Substitutions in a minibinder against SaoT

The target is the thioredoxin-like (seleno)protein SaoT from Mobilibacterium timonense.

Target sequence: MKHPSIEFITACACCVTYAEMVKEMAGDFPEVETRVYVAGEDMDYIPKYGAVTESTMIINESEVVKEFSKSGIREAFRHAIETA

Starting binder sequence: SSKTAEEMREEADRLIDDRLRRGADPAKVLAHIGYAAEQDGLSEEEALRVLARARERLRGLVTEESFVRANREAGIPLSEEEVRRLWRVAEELA

A model of the two together, with the target as the first chain:
Amino acid sequence: MKHPSIEFITACACCVTYAEMVKEMAGDFPEVETRVYVAGEDMDYIPKYGAVTESTMIINESEVVKEFSKSGIREAFRHAIETA
Amino acid sequence: SSKTAEEMREEADRLIDDRLRRGADPAKVLAHIGYAAEQDGLSEEEALRVLARARERLRGLVTEESFVRANREAGIPLSEEEVRRLWRVAEELA
């Protein structure tokens, strides 16, 4: 069984709220490996994903999401589990 | 997915302002901006002008050596020679 993952790269100040939601929801989905980055500070994502200028969520290291809502983030966690 | 040079420049300016306010390492910020400009479909000249402006904005906070270090530590797929060339061209464009 593959390990489900959610990675969130925070580019702008307006997306800080969504990054917080991702961190909170990680507690609700402990089987999902979750990481939040801040672009230009935490650059570990660059070898995998390149540099980004807009906030980006990556599901299972492949599916890219660039529009966010609380319900959409919850569905991303469920989707990560279902498709891992 | 392509941005105009003006849009990329505006985004770089905002990133610099925000990240410096947060106490981020200016050399890492510059390395990020340079690589982002290369990836976004700008012409080579346009990408270099974005880098040159960002470098000028960060005057006194980034050196050639700290820029080289930041690129290497970030895993950016450029050789040291390529990174130093980018720095020198950006300096010339300033």
């Amino acid at each position: 069984m593959k390990h489900p993952s959610i990675e969130f790269i925070t580019a702008c100040a307006c997306c800080v709220t969504y990054a917080e939601m991702v961190k909170e929801m990680a507690g609700d989905f402990p089987e999902v490996e979750t990481r939040v980055y801040v672009a230009g500070e935490d650059m570990d994502y660059i070898p995998k994903y390149g540099a980004v200028t807009e906030s980006t969520m990556i599901i299972n290291e492949s599916e890219v999401v660039k529009e966010f809502s609380k319900s959409g983030i919850r569905e991303a966690f469920r989707h990560a589990i279902e498709t891992a | 997915s392509s941005k105009t040079a003006e849009e990329m420049r505006e985004e770089a300016d905002r990133l610099i302002d925000d990240r410096l306010r947060r106490g981020a390492d200016p050399a890492k910020v510059l390395a990020h901006i340079g690589y982002a400009a290369e990836q976004d479909g700008l012409s080579e000249e346009e990408a270099l002008r974005v880098l040159a402006r960002a470098r000028e904005r960060l005057r006194g906070l980034v050196t050639e050596e700290s820029f080289v270090r930041a690129n290497r530590e970030a895993g950016i797929p450029l050789s040291e020679e390529e990174v130093r060339r980018l720095w020198r061209v950006a300096e010339e464009l300033a």

Every structure and binding outcome here is a computer prediction, not a measurement.

The first candidate, A24M, changes the binder's Ala24, a loop residue resting against target Glu41. What does it do to target engagement?

Prediction: Probably much weaker engagement. The model cannot place this binder reliably, which suggests that the loop has little room for a long side chain.

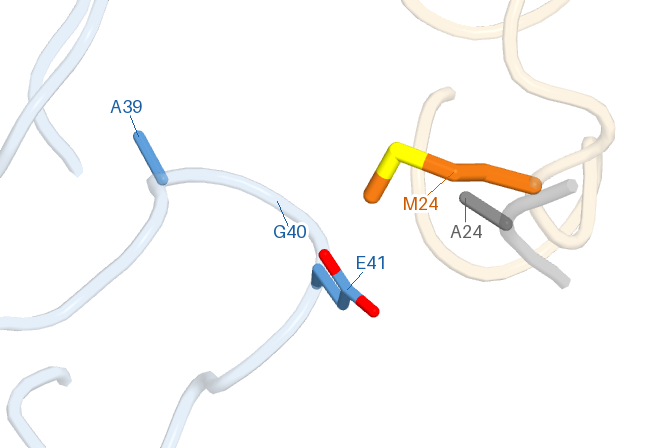
A24M beside target Ala39, Gly40 and Glu41, with the old side chain gray, the new one orange and the target's residues blue. Only one of the repeated predictions is pictured each time, with dashes for its possible hydrogen bonds; the text follows the consensus of the predictions, so the two can differ.

Next comes R22Q+A36W. The binder's Arg22, in helix 1, forms a salt bridge with target Glu41, while Ala36, in helix 2, grazes target Ala51 and Thr53. What is the binding consequence?

Prediction: Decline. No dependable bound structure emerges. Losing the charge pair or crowding the interface with tryptophan could each be responsible.

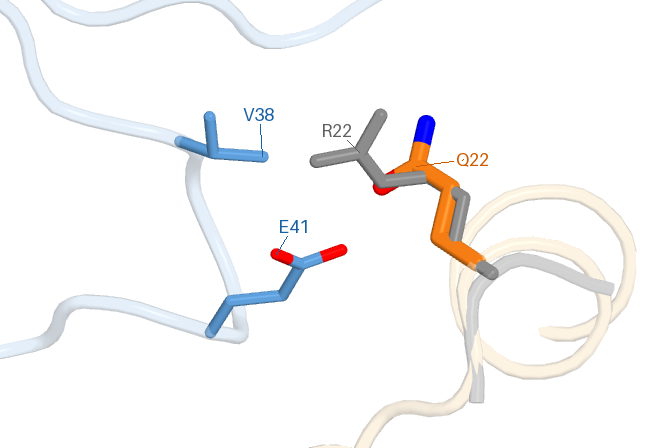
R22Q, laid onto the earlier design's pose, with target Val38 and Glu41.

A24R returns to the binder alanine beside target Glu41. What is its effect on binding?

Prediction: Strongly negative, with the binder's placement uncertain. Arginine could in principle pair with glutamate, but as with methionine, size seems to be the obstacle.

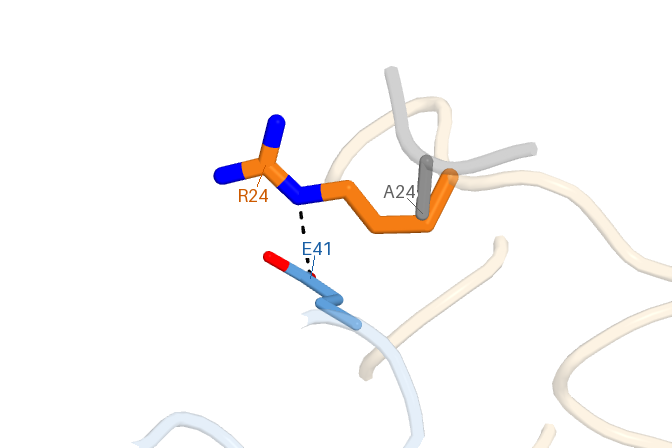
A24R with target Glu41.

K3N+A36S replaces the binder's Lys3, a loop residue hydrogen-bonded to target Thr53, and the lightly touching Ala36. Gain, loss or wash?

Prediction: A wash, so the starting binder remains the best design so far. Asn3 makes no lasting contact, and Ser36 only brushes target Val52 and Thr53. Elsewhere, gains and losses may cancel: binder Leu15 reaches target Cys12, for example, while binder Met8 leaves Thr53.

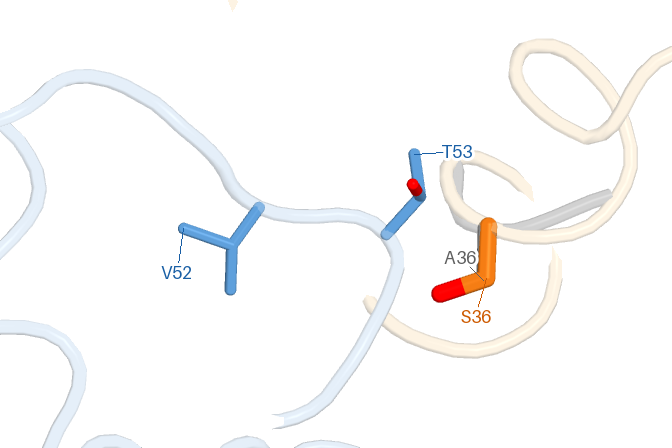
A36S with target Val52 and Thr53, the old binder laid onto the new pose.

V29P alters a valine in binder helix 2 that just reaches target Gly40. Is it expected to strengthen or weaken binding?

Prediction: Weaken it. The model settles on no clear arrangement. Proline lacks a backbone hydrogen-bond donor and may distort the helix that presents the binder's Lys28 and His32 to the target.

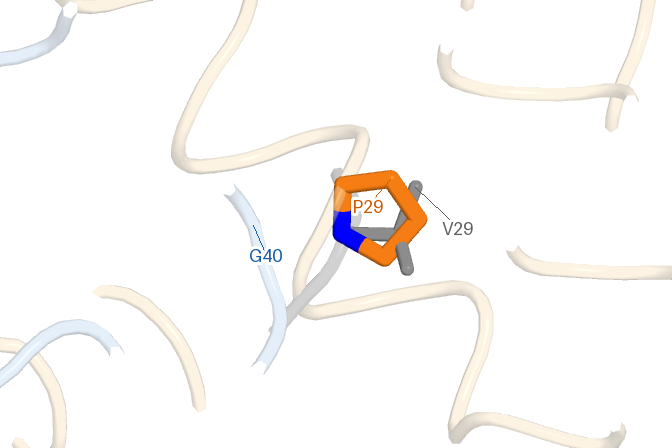
V29P with target Gly40.

A24R+A74M changes two binder alanines: Ala24 by target Glu41, and Ala74, in helix 4, against target Met43. What follows for engagement?

Prediction: Probably much weaker engagement, without a trustworthy model of the complex. A24R alone already causes a large drop, so little can be learned about Met74.

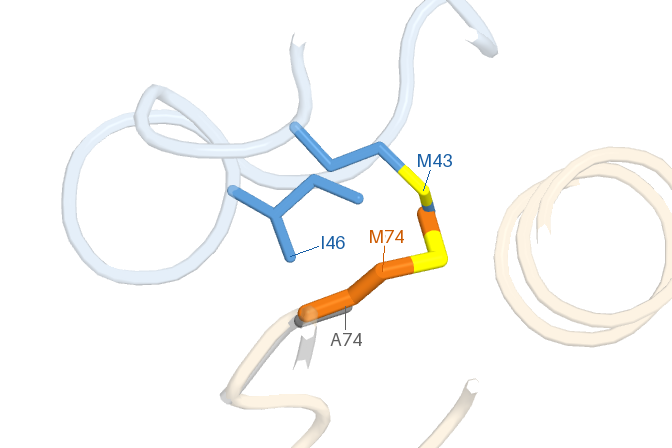
A74M, laid onto the earlier design's pose, with target Met43 and Ile46.

In L20M+K28R, the binder's Leu20, in helix 1, has no regular contact with the target, and Lys28, in helix 2, lies along target Met43. Which word describes the binding consequence?

Prediction: Improvement, and this becomes the best design so far. Arg28 keeps the Met43 contact and adds a hydrogen bond to the backbone of target Glu41, while Met20 stays out of contact. The new bond is a plausible cause, though neither substitution is tested alone. Binder Glu11 now also sits near target Glu54.

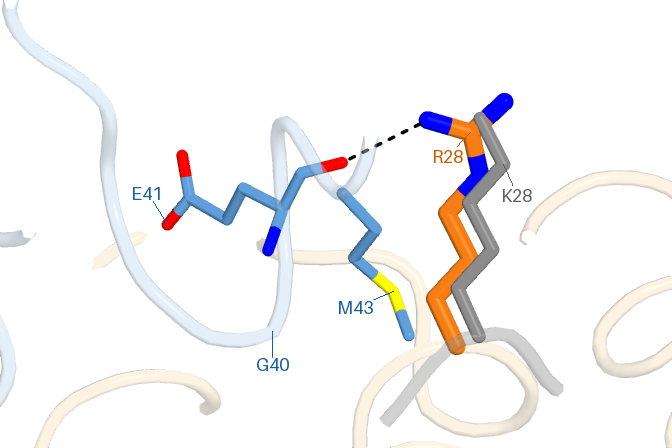
K28R with target Gly40, Glu41 and Met43.

R19H+Y35F is tried on that new background. The binder's Arg19, in helix 1, hydrogen-bonds to the backbone of target Thr10, Ala11 and Ala39 and touches Val38 and Glu41. Its Tyr35, in helix 2, covers target Ile46 and Ala51. What is the effect on binding?

Prediction: Strongly negative. No reliable binding position is found. Phenylalanine keeps tyrosine's ring, so the shorter reach of histidine is the likelier cause, though the pair cannot establish that.

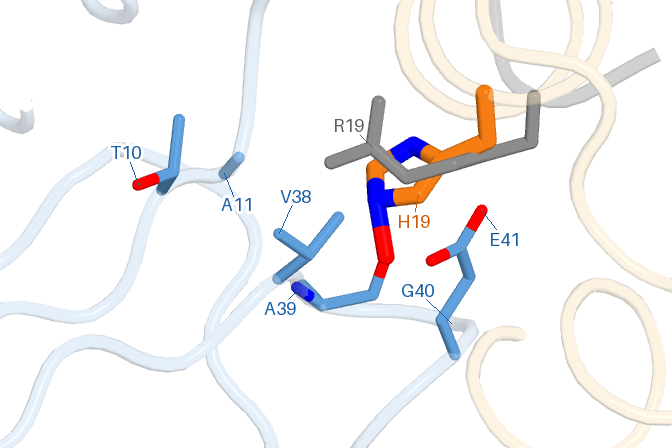
R19H with target Thr10, Ala11 and Val38 through Glu41.

E11I replaces the binder's Glu11, in helix 1, which touches and hydrogen-bonds to target Thr53 and lies close to the like charge of target Glu54. Is this a gain, a loss or a wash?

Prediction: A large gain, and Ile11 is carried forward. It sits against Thr53, and binder Gln39 gains contact with target Ala51. Removing the repulsion while fitting a branched, nonpolar side chain against the threonine apparently outweighs the lost hydrogen bond, as well as a lost salt bridge between binder Lys3 and Glu54.

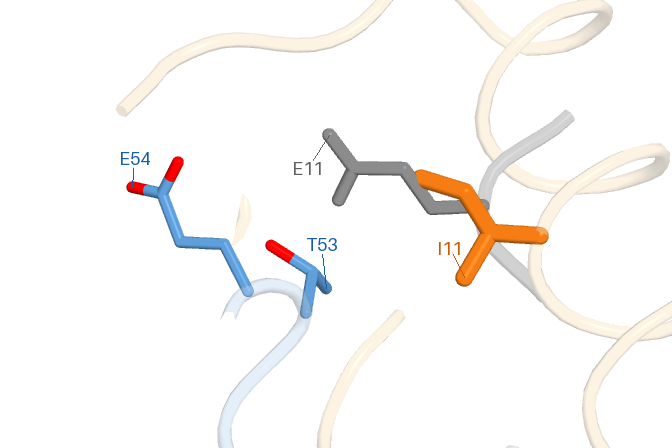
E11I with target Thr53 and Glu54.

S1N+A74S changes the binder's first residue, which skims target Glu54, and Ala74, next to target Met43. Should binding strengthen or weaken?

Prediction: It should weaken. Asn1 has no consistent contact, and Ser74 still meets Met43. A hydroxyl may suit that nonpolar neighbour poorly, but the contacts give no clear explanation.

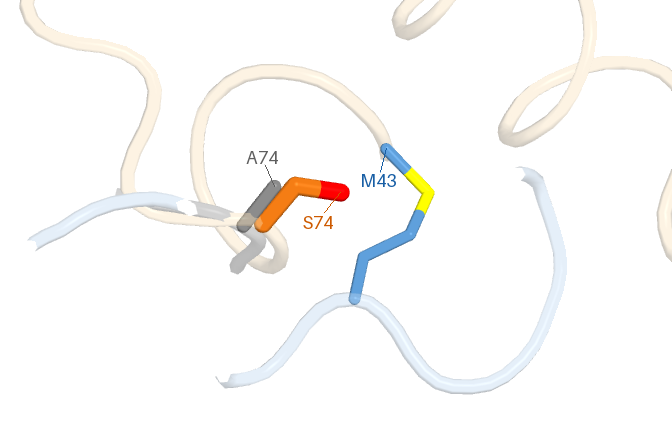
A74S with target Met43.

K3R+R28E alters the binder's Lys3, now only brushing target Thr53 and Glu54, and Arg28, which touches target Met43 and bonds to the Glu41 backbone. How does engagement respond?

Prediction: Probably much weaker engagement, and the model cannot dock the binder with confidence. Glutamate cannot donate arginine's hydrogen bond and would bring negative charge near Glu41, making R28E the more likely cause.

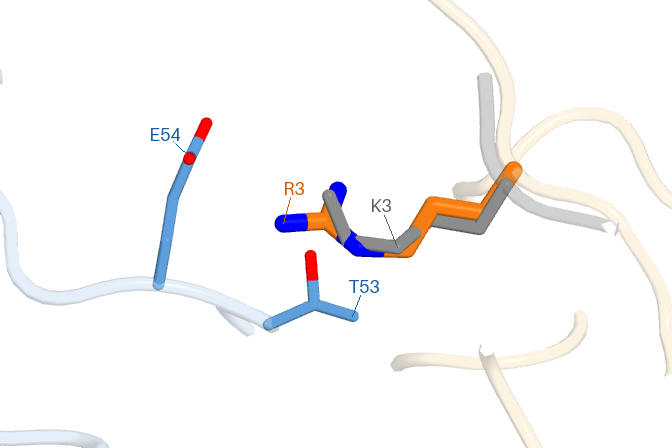
K3R, laid onto the earlier design's pose, with target Thr53 and Glu54.

R19K+A24I replaces the binder arginine that bonds to the backbone of three target residues, along with the alanine beside target Glu41. What happens to binding?

Prediction: Decline, and a steep one. Lys19 holds only the bond to target Ala39. Ile24 still touches Glu41, but binder Arg22 loses its salt bridge there and its contact with target Val38. Both lysine's smaller bonding group and isoleucine's bulk may contribute.

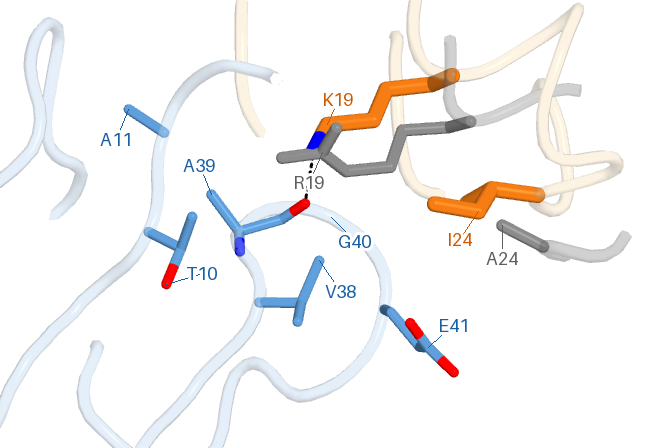
R19K+A24I with target Thr10, Ala11 and Val38 through Glu41.

I11L swaps the binder isoleucine lying against target Thr53 for its isomer. What is the effect on binding?

Prediction: Strongly negative. Leu11 hardly reaches Thr53, and binder Gln39 loses contact with target Ala51. Binder Lys3 forms bonds to Thr53 and Glu54 without making up the difference. Since leucine is also uncharged, shape appears to matter here: isoleucine branches closer to the backbone, which may fill the space better.

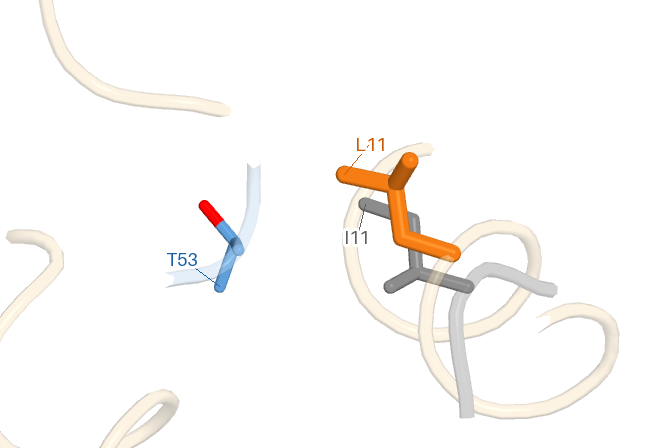
I11L with target Thr53.

R19H now appears alone, replacing the binder arginine that bridges the backbone of target Thr10, Ala11 and Ala39. Gain, loss or wash?

Prediction: A large loss. His19 touches target Ala39 and Gly40 but keeps only the Ala39 hydrogen bond, and binder Arg22 slips off target Val38. Arginine's length and multiple donors seem necessary to span both target segments.

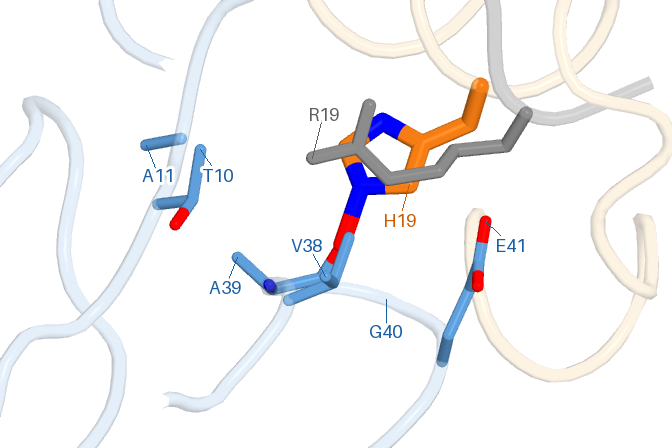
R19H with target Thr10, Ala11 and Val38 through Glu41.

R19E+A74Q changes that same backbone-binding arginine and the binder alanine against target Met43. Will modelled binding strengthen or weaken?

Prediction: It weakens greatly, leaving no convincing bound structure. Glutamate has no donors to offer backbone carbonyls and may repel target Glu41. The contribution of Gln74 cannot be separated.

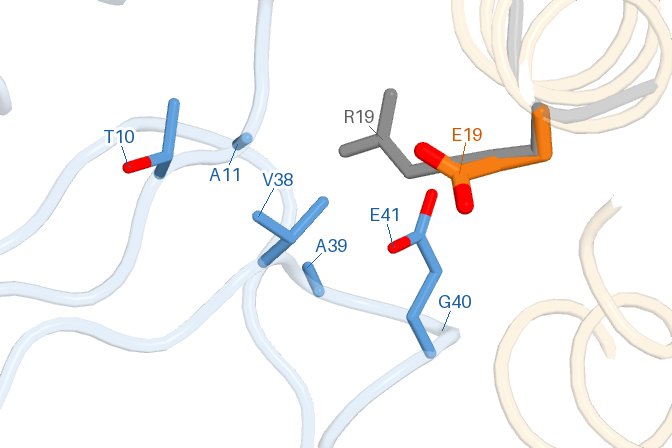
R19E, laid onto the earlier design's pose, with target Thr10, Ala11 and Val38 through Glu41.

Q39T+D40H changes neighbours in a binder loop. Gln39 touches target Gly50 and Ala51 and hydrogen-bonds to the Ala51 backbone, while Asp40 makes faint contact with target Thr53. What is the consequence for engagement?

Prediction: Probably stronger engagement, making this the best design so far. Thr39 gives up the glutamine's contacts, but His40 and binder Lys3 settle against Thr53, and binder Tyr35 reaches Gly50. Fuller enclosure of Thr53 and one less negative charge may help, although credit belongs to the pair.

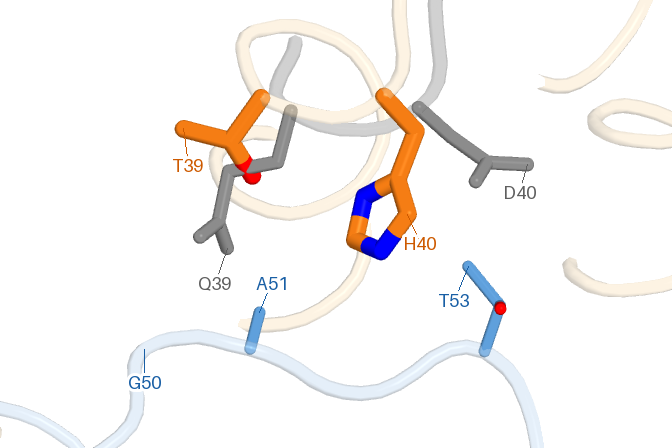
Q39T+D40H with target Gly50, Ala51 and Thr53.

I11T+Y35R replaces the binder's Ile11, against target Thr53, and Tyr35, spread over target Ile46, Gly50 and Ala51. What verdict sums up the change in binding?

Prediction: Decline. Thr11, branched like isoleucine, still contacts Thr53, but Arg35 retains only Ala51, and binder His32 no longer rests against target Tyr45. Both substitutions make nonpolar contacts more polar, so either could be responsible.

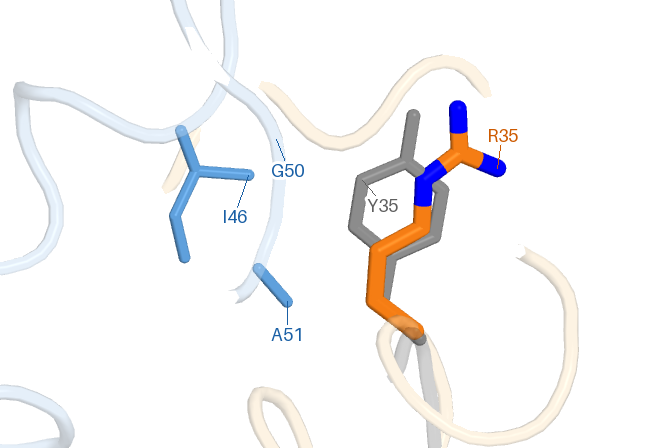
Y35R with target Ile46, Gly50 and Ala51.

The best design overall carries E11I+L20M+K28R+Q39T+D40H. It is predicted to bind much better than the starting binder, with a confidently modelled interface.

Final binder sequence: SSKTAEEMREIADRLIDDRMRRGADPARVLAHIGYAAETHGLSEEEALRVLARARERLRGLVTEESFVRANREAGIPLSEEEVRRLWRVAEELA

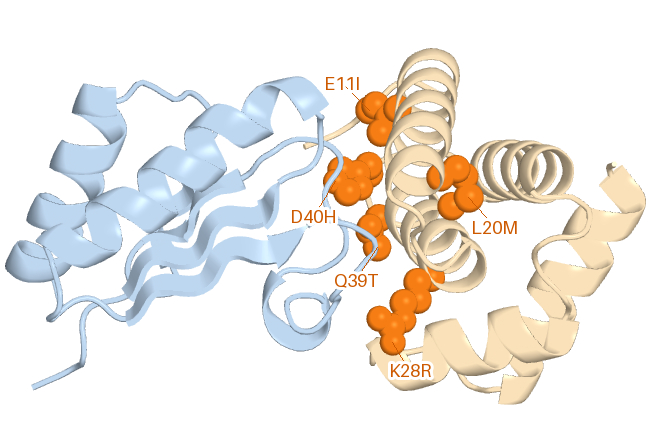
The whole final complex, with the target pale blue, the binder pale orange and the side chains that differ from the start as orange spheres.

Against this target, the predictions favor arginine at binder position 19, where it bonds to the backbone of target Thr10, Ala11 and Ala39. Around target Glu41 and Met43, they favor arginines at binder positions 22 and 28 and small alanines at 24 and 74, though only position 24 is tested alone. Target Thr53 is best served by isoleucine at binder position 11, joined by Lys3, Met8 and His40. The binder's Tyr35 supplies a ring over target Ile46, Gly50 and Ala51, and its His32, never varied, hydrogen-bonds to target Tyr45 and the Val52 backbone.

The predictions argue against replacing binder Arg19, enlarging Ala24, using leucine at position 11 or putting proline at position 29. They also suggest keeping acidic side chains away from target Glu41 and Glu54.